# Mutating a nanobody against a Flavobacterium T9SS type A sorting domain-containing protein

The target, a T9SS type A sorting domain-containing protein from Flavobacterium (possibly one domain of it): IATKLDGTLITTCPLTLSPTVEEEYIKIAPNPVRSNGDFQLITNVNSSRLQNARIELYTITGNMLININTSQNTVDLKAPMVEGIYVVKMTLTNGKYFTKNLLVKN

The starting nanobody, numbered sequentially rather than by an antibody scheme: QVQLQESGGGLVQAGGSLRLSCAGSGRSFSNSIMAWFRQAPGKEREFVSSITEDGEGTVYRDSVKGRFTIARDNAANAVYLQMNSLKPEDTAVYYCAARDLHTLRAYWGQGTQVTVSS

Predicted structure:
């Protein structure tokens, strides 16, 4: 019988399917960002899986400019001074990682 | 594994135009940020322009803004640099570079010479 009369038929037919598990992501805002501007890295990863996640920022040639750890879903960061396109990488402790480009332009 | 080959360089008079092409091999081209760099004799290699993997974002060094246009064609595995209003100071070997967002590897072409005579 349905729990608490909420009417949910979670054991019902495939058409109601189990809750959709949102694909984990990162996003960057604003993007583009001005030189030395503030931007945020935002993720929907569950906070329990973010304990000591690593955030890295690379130039297109592979030089690492940022290397920090976080346990937060929103992280405040500062853009490089030099205009260009950069790669933002977030790595979870289990090794799963995400990348996005960051455009720095005035 | 992935190779980039530039073409389209040559000798051109000041005020003229050239179009550089960079052909990529491999399936990872559409997942890569692409860039052009250049190196004049005795100088360090310098950034010229870059374009996002989907072509939606572009960045230019200040000295080429308004004169150079970067574009990409992912179906053709190619990136282009249209160079207009060329100046003698644009003389350099131009290099195509890629950074694959999935593997994080960087790749470089062998370069193409651009010479702008006064």
């Amino acid at each position: 019988i349905a729990t608490k009369l909420d009417g949910t038929l979670i054991t019902t037919c495939p058409l109601t399917l189990s809750p959709t598990v949102e694909e984990e992501y990162i996003k960057i805002a604003p993007n583009p960002v001005r030189s030395n501007g503030d931007f945020q890295l935002i993720t929907n990863v569950n906070s329990s899986r973010l304990q000591n996640a690593r955030i890295e920022l690379y130039t297109i040639t592979g030089n690492m400019l940022i290397n920090i750890n976080t346990s937060q879903n929103t992280v405040d960061l500062k853009a490089p001074m030099v205009e260009g396109i950069y790669v933002v990488k977030m790595t979870l402790t289990n090794g799963k990682y995400f990348t996005k480009n960051l455009l720095v332009k005035n | 594994q992935v190779q980039l080959q530039e073409s389209g360089g040559g000798l051109v008079q000041a005020g003229g135009s050239l179009r550089l092409s960079c052909a990529g091999s491999g399936r990872s081209f559409s997942n890569s940020i692409m860039a052009w760099f250049r190196q004049a004799p005795g100088k360090e290699r310098e950034f010229v322009s870059s374009i996002t993997e989907d072509g939606e974002g572009t960045v230019y060094r200040d000295s080429v803004k308004g004169r150079f246009t970067i574009a990409r064609d992912n179906a053709a595995n190619a990136v282009y640099l249209q160079m207009n209003s060329l100046k003698p100071e644009d003389t350099a070997v131009y290099y195509c570079a890629a950074r694959d967002l999935h593997t994080l590897r960087a790749y470089w072409g062998q370069g193409t010479q651009v010479t702008v005579s006064s």

All structures and binding outcomes here are computed predictions, not measurements.

1. Q: The binder's T58, in CDR2, makes a backbone hydrogen bond to target K105, while A106, in CDR3, grazes target I60. What would you expect T58I/A106S to do to binding? A: Strengthen it, the prediction says, so this becomes the working design. I58 keeps the backbone bond, and S106 hydrogen-bonds to the backbone of target I60 and rests against T61. The added hydroxyl plausibly anchors that loop, though neither mutation is tested alone. The gain comes despite a lost salt bridge between binder K65 and target E83.

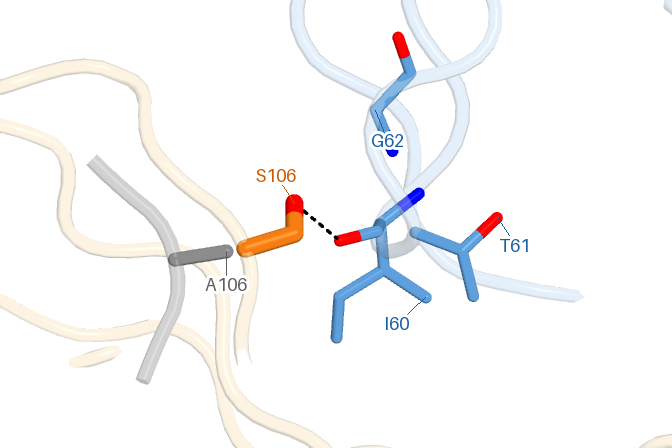
A106S beside target I60, T61 and G62, with the old side chain gray, the new one orange and target residues blue. Only one of the repeated predictions is pictured each time, with dashes for its possible hydrogen bonds; only those that persist from model to model count as bonds in the text.

2. Q: The binder's A35, in CDR1, lies against target I60, and R99, in CDR3, against target Y58 and I60. Is binding worse or better with A35I/R99Y? A: Far worse, by prediction, and the pair is dropped. The binder cannot be placed reliably, so its new contacts are unknown. Two bulkier side chains converging on target I60 may crowd it.

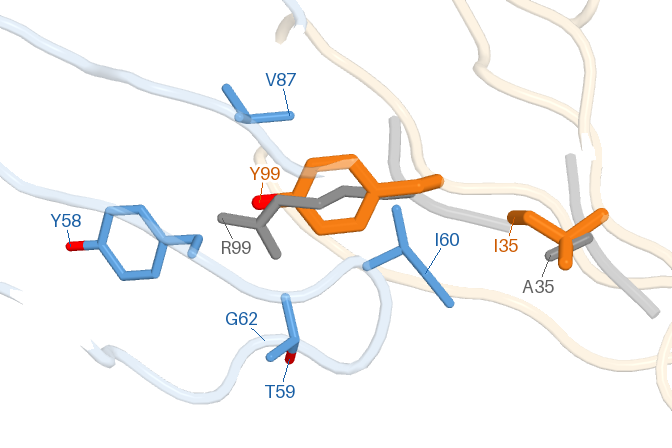
R99Y and A35I with target Y58, T59, I60, G62 and V87.

3. Q: The binder's S50, in CDR2, touches target I85, and R99 still meets target Y58 and I60. Should you prioritize S50W/R99M when choosing binders to make? A: No, predicted binding falls steeply. W50 reaches target I60, G84 and I85, and M99 meets target T59, I60 and V87, but the binder's A35, F47 and V59 each lose packing. The large indole may wedge the surfaces apart, although the methionine could share the blame.

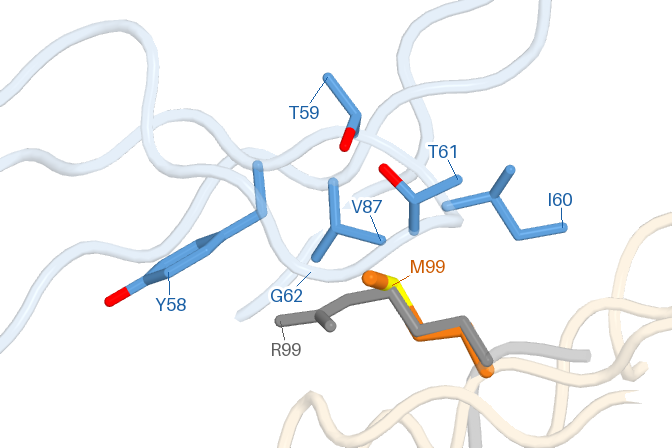
R99M with target Y58 through G62 and V87.

4. Q: The binder's G57, in CDR2, only brushes target I85 and L103, and R105, in CDR3, has no lasting partner. Does G57A/R105K sacrifice binding strength? A: Yes, modelled strength drops, and the working design stands. A57 settles against target L103, K105 stays unengaged, and binder D62 gains a hydrogen bond to target N106. These contacts do not explain the decline.

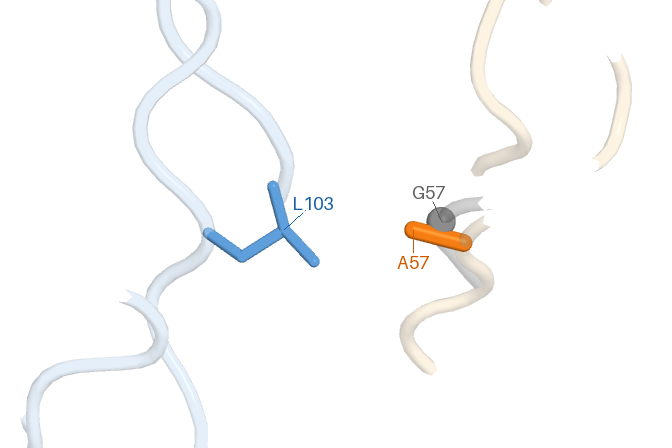
G57A beside target L103.

5. Q: The binder's V59, in CDR2, contacts target E83, G84, I85, L103 and K105, while L101, in CDR3, skims target V87 and N101. Is V59P/L101T expected to increase affinity? A: No, a large decrease is expected, and no dependable bound arrangement emerges. Proline restricts the backbone and lacks an amide hydrogen, so it may distort a well-connected stretch of CDR2. Threonine also offers less nonpolar surface than leucine.

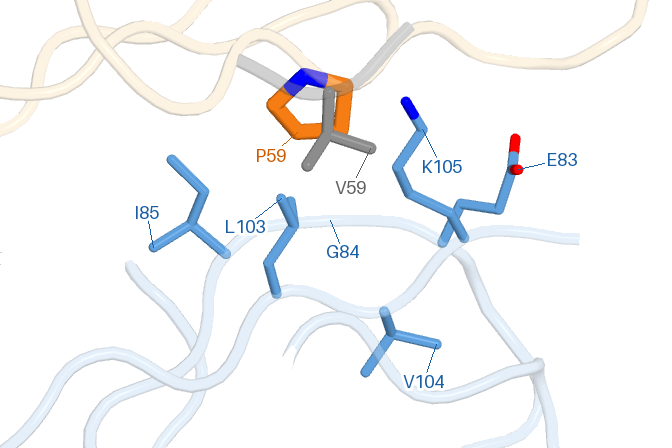
V59P with target E83, G84, I85, L103, V104 and K105.

6. Q: The binder's I58 holds a backbone hydrogen bond to target K105, and L104, in CDR3, leans on target K89. What, if anything, would I58L/L104V do to binding? A: Probably weaken it greatly, and the predicted placement becomes uncertain. Both swaps preserve hydrophobicity but alter shape. The shorter valine may fail to reach the target's strands, though its effect cannot be separated from that of I58L.

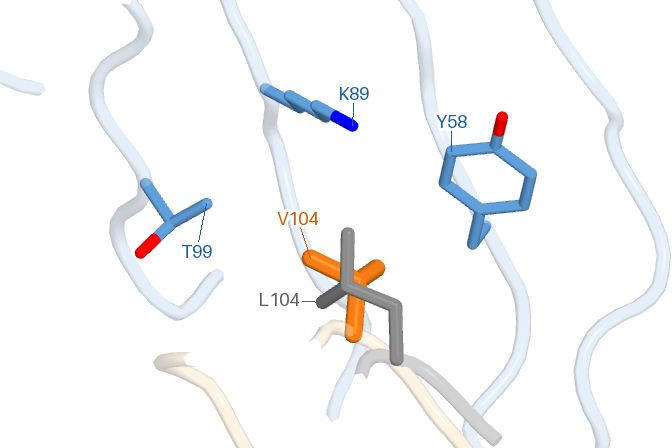
L104V with target Y58, K89 and T99.

7. Q: The binder's R99 lies along target Y58 and I60, and L104 against target K89. Is binding worse or better with R99T/L104F? A: Neither; the prediction is about the same, so the working design is retained. The new threonine touches target I60 and hydrogen-bonds to its backbone, while the phenylalanine covers target V87, K89 and T99. Both mutations may be tolerated, or a gain from one may cancel a loss from the other.

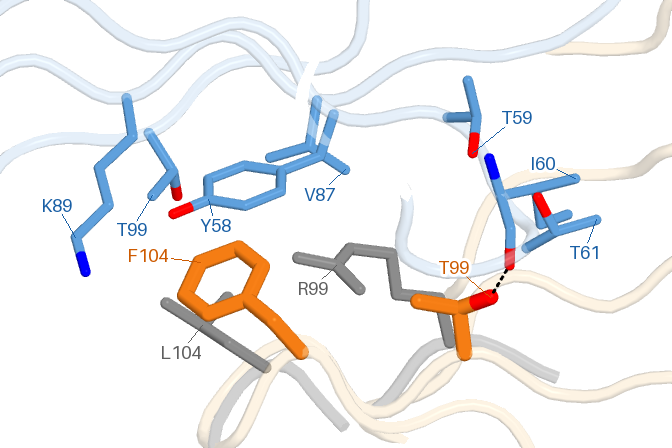
R99T and L104F with target Y58 through T61, V87, K89 and T99.

8. Q: The binder's A35 sits against target I60, and I51, in CDR2, hardly reaches target I85. Does A35R/I51L deserve priority? A: No, computed binding falls sharply, with no trustworthy geometry for the complex. Arginine would bring bulk and charge beside a hydrophobic isoleucine. Together with design 2, this suggests that binder position 35 has little spare room, although both designs carry a second mutation.

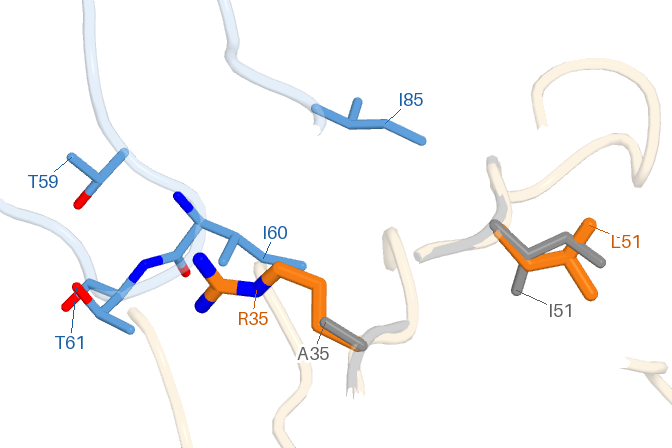
A35R and I51L laid onto the working design's pose, with target T59, I60, T61 and I85.

9. Q: The binder's L104 rests on target K89. Does L104M sacrifice binding strength? A: No, predicted strength improves, and the mutation joins the working design. M104 lies against target Y58 and V87. Because it is the only change, it earns the credit. Methionine is unbranched and flexible, which probably lets it fit the aromatic and aliphatic side chains of these strands more closely than leucine does.

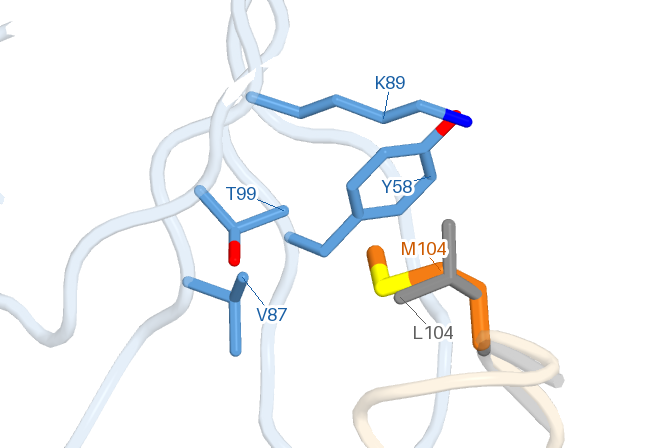
L104M with target Y58, V87, K89 and T99.

10. Q: The binder's G57 makes only glancing contact with target I85 and L103, and R99 meets target Y58 and I60. Is G57L/R99L expected to increase affinity? A: Yes, an increase is expected, and both mutations are carried forward. L57 contacts target L103, and L99 contacts target I60. Binder F47 also reaches I60, and binder H102 gains a backbone hydrogen bond to target K89 and packing against Y97, while the binder's I33 and A35 give up some contacts. Matching leucines to hydrophobic target residues plausibly helps, but neither can be credited alone.

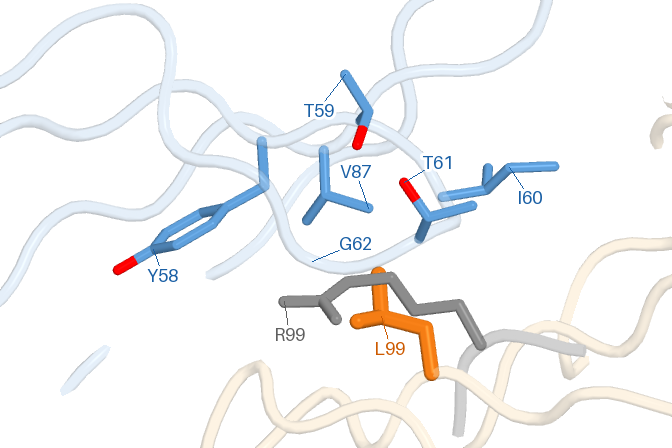
R99L with target Y58 through G62 and V87.

11. Q: The binder's T52, in CDR2, touches target I85 and N101, and M104 now spans target Y58, V87 and K89. What would you expect of T52P/M104K? A: Much weaker binding is predicted, and the binder finds no convincing position. Lysine would put a positive charge near target K89 and over the nonpolar V87, while proline may bend CDR2. Either could account for the loss.

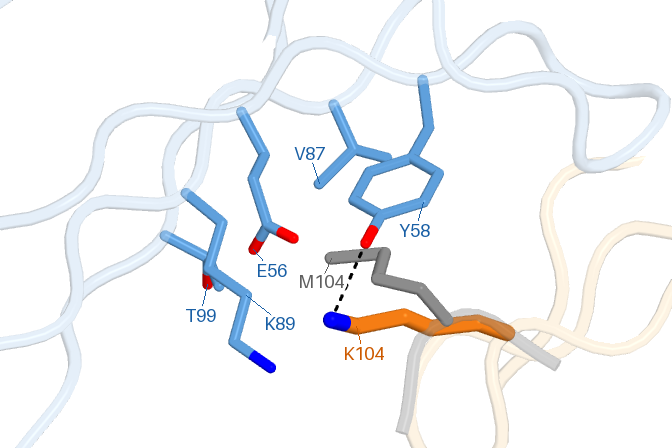
M104K with target E56, Y58, V87, K89 and T99.

12. Q: The binder's I33, in CDR1, presses against target I60. Is binding worse or better with I33D? A: Far worse in the prediction. D33 only grazes target V87 and N101, and binder F47 also loses its hold on I60. This single mutation suggests that target I60 needs nonpolar company here: aspartate supplies little hydrophobic surface, and its charge is costly to remove from water.

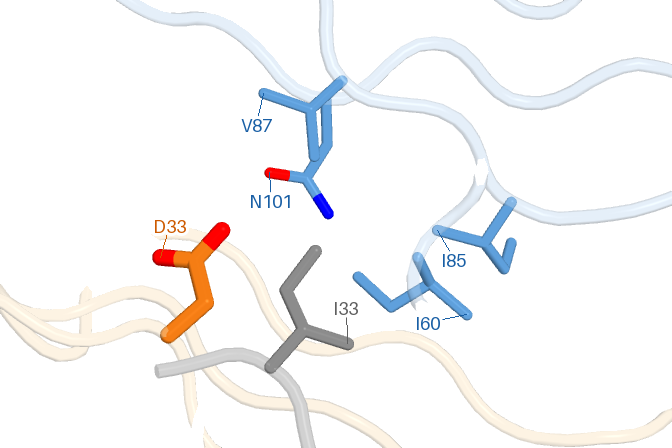
I33D with target I60, I85, V87 and N101.

13. Q: The binder's S50 now lightly brushes target I60 and I85. Should S50D be high among the binders you make? A: No, predicted binding falls. D50 contacts target G84 and I85 and hydrogen-bonds to the I85 backbone. Its neighbours rearrange, with the binder's I33, A35 and F47 finding new contacts, but F47 leaves target I60, and the binder's T52 and V59 leave target I85. The hydrogen bond may not repay the cost of burying a charge and disturbing that packing.

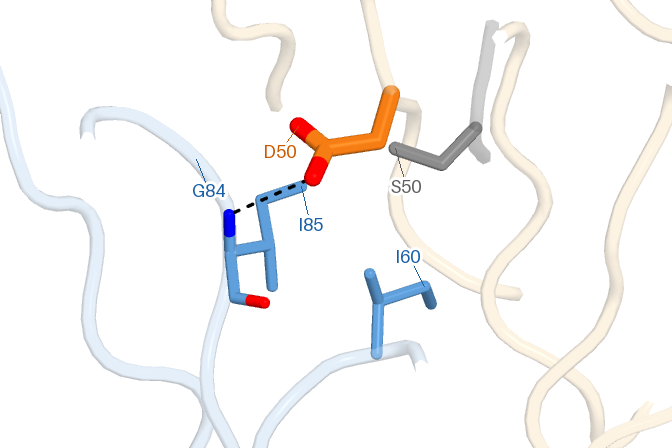
S50D with target I60, G84 and I85.

14. Q: The binder's L57 sits on target L103, and L99 on target I60. Does L57I/L99S sacrifice binding strength? A: Yes, a great deal of modelled strength is lost. I57 touches target I85 and L103, and S99 touches target I60 and bonds to its backbone, while binder M104 parts from target K89. Serine's smaller nonpolar surface may be responsible, though the altered branching at position 57 could also matter.

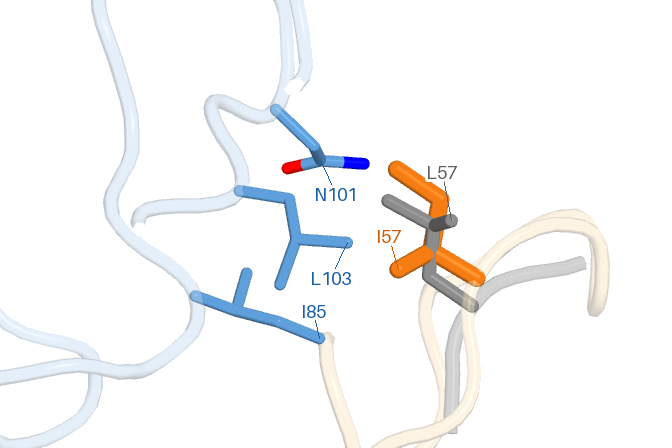
L57I with target I85, N101 and L103.

15. Q: The binder's L99 contacts target I60, while H102, in CDR3, has a backbone hydrogen bond to target K89 and lies against Y97. Is L99S/H102R expected to increase affinity? A: No, a large decrease is expected. R102 keeps the histidine's contacts. S99 bonds to the backbone of target I60 without packing against it, binder M104 loses target K89, and binder S106 loses target T61. L99S, shared with design 14, is the likelier culprit, though never isolated. Threonine makes the same bond without a net penalty in design 7, so polarity alone may not be the problem.

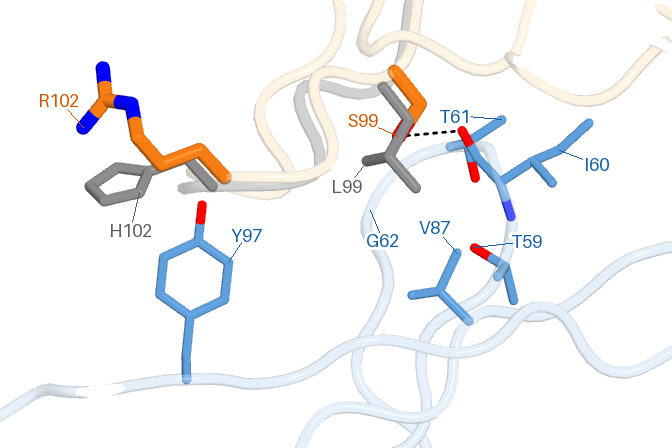
L99S and H102R with target T59 through G62, V87 and Y97.

16. Q: The binder's V59 now rests on target I85, and L101 on target V87. What would you expect V59M/L101I to do to binding? A: Weaken it, according to the prediction, so neither mutation is kept. M59 spreads over target E83, G84, I85 and L103, but I101 only skims target V87, T99 and N101. Looser packing on V87 may outweigh the methionine's broader reach, or the methionine may itself fit poorly.

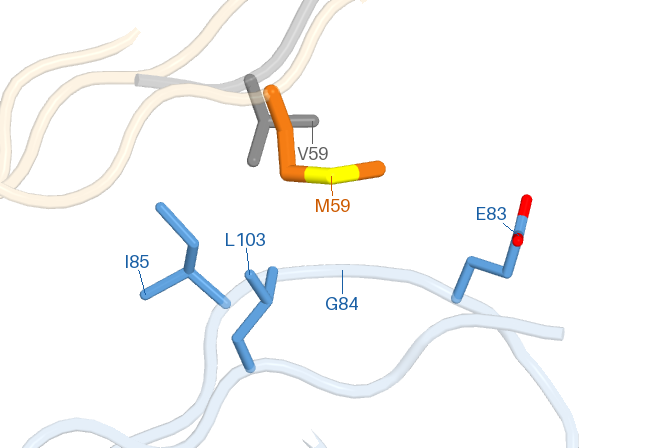
V59M with target E83, G84, I85 and L103.

The best overall is design 10, which carries G57L/T58I/R99L/L104M/A106S. It is predicted to bind far better than the starting nanobody, and its interface is modelled with confidence.

Its sequence: QVQLQESGGGLVQAGGSLRLSCAGSGRSFSNSIMAWFRQAPGKEREFVSSITEDGELIVYRDSVKGRFTIARDNAANAVYLQMNSLKPEDTAVYYCAALDLHTMRSYWGQGTQVTVSS

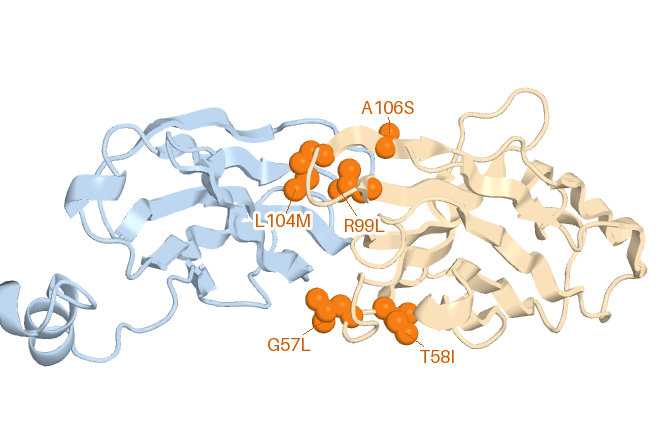
The whole final complex, with the target pale blue, the binder pale orange and the side chains that differ from the start as orange spheres.

The predictions favor a binder that surrounds the target's I60 and T61 loop with mostly hydrophobic side chains. The binder's I33, L99 and framework F37 and F47 gather around I60, while its F37 and W108 meet T61. Binder S106 adds a small polar group that bonds to the loop's backbone, at T61 in the final design.

Along the target's strands, the predictions favor nonpolar side chains of suitable reach: the binder's flexible M104 on target Y58, V87 and K89, its L101 on V87, its V59 on I85 and its L57 on L103. More polar binder residues complete the surface, with T52 and E53 at target N101 and H102 at target K89 and Y97.

The clearest things to avoid are aspartates at binder positions 33 and 50, each unfavorable alone. Paired mutations also caution, less firmly, against bulk at binder positions 35 and 50, proline at 52 or 59, serine at 99, and valine or lysine at 104. On this target, the predictions tend to favor preserving the hydrophobic fit over adding a contact that disturbs it.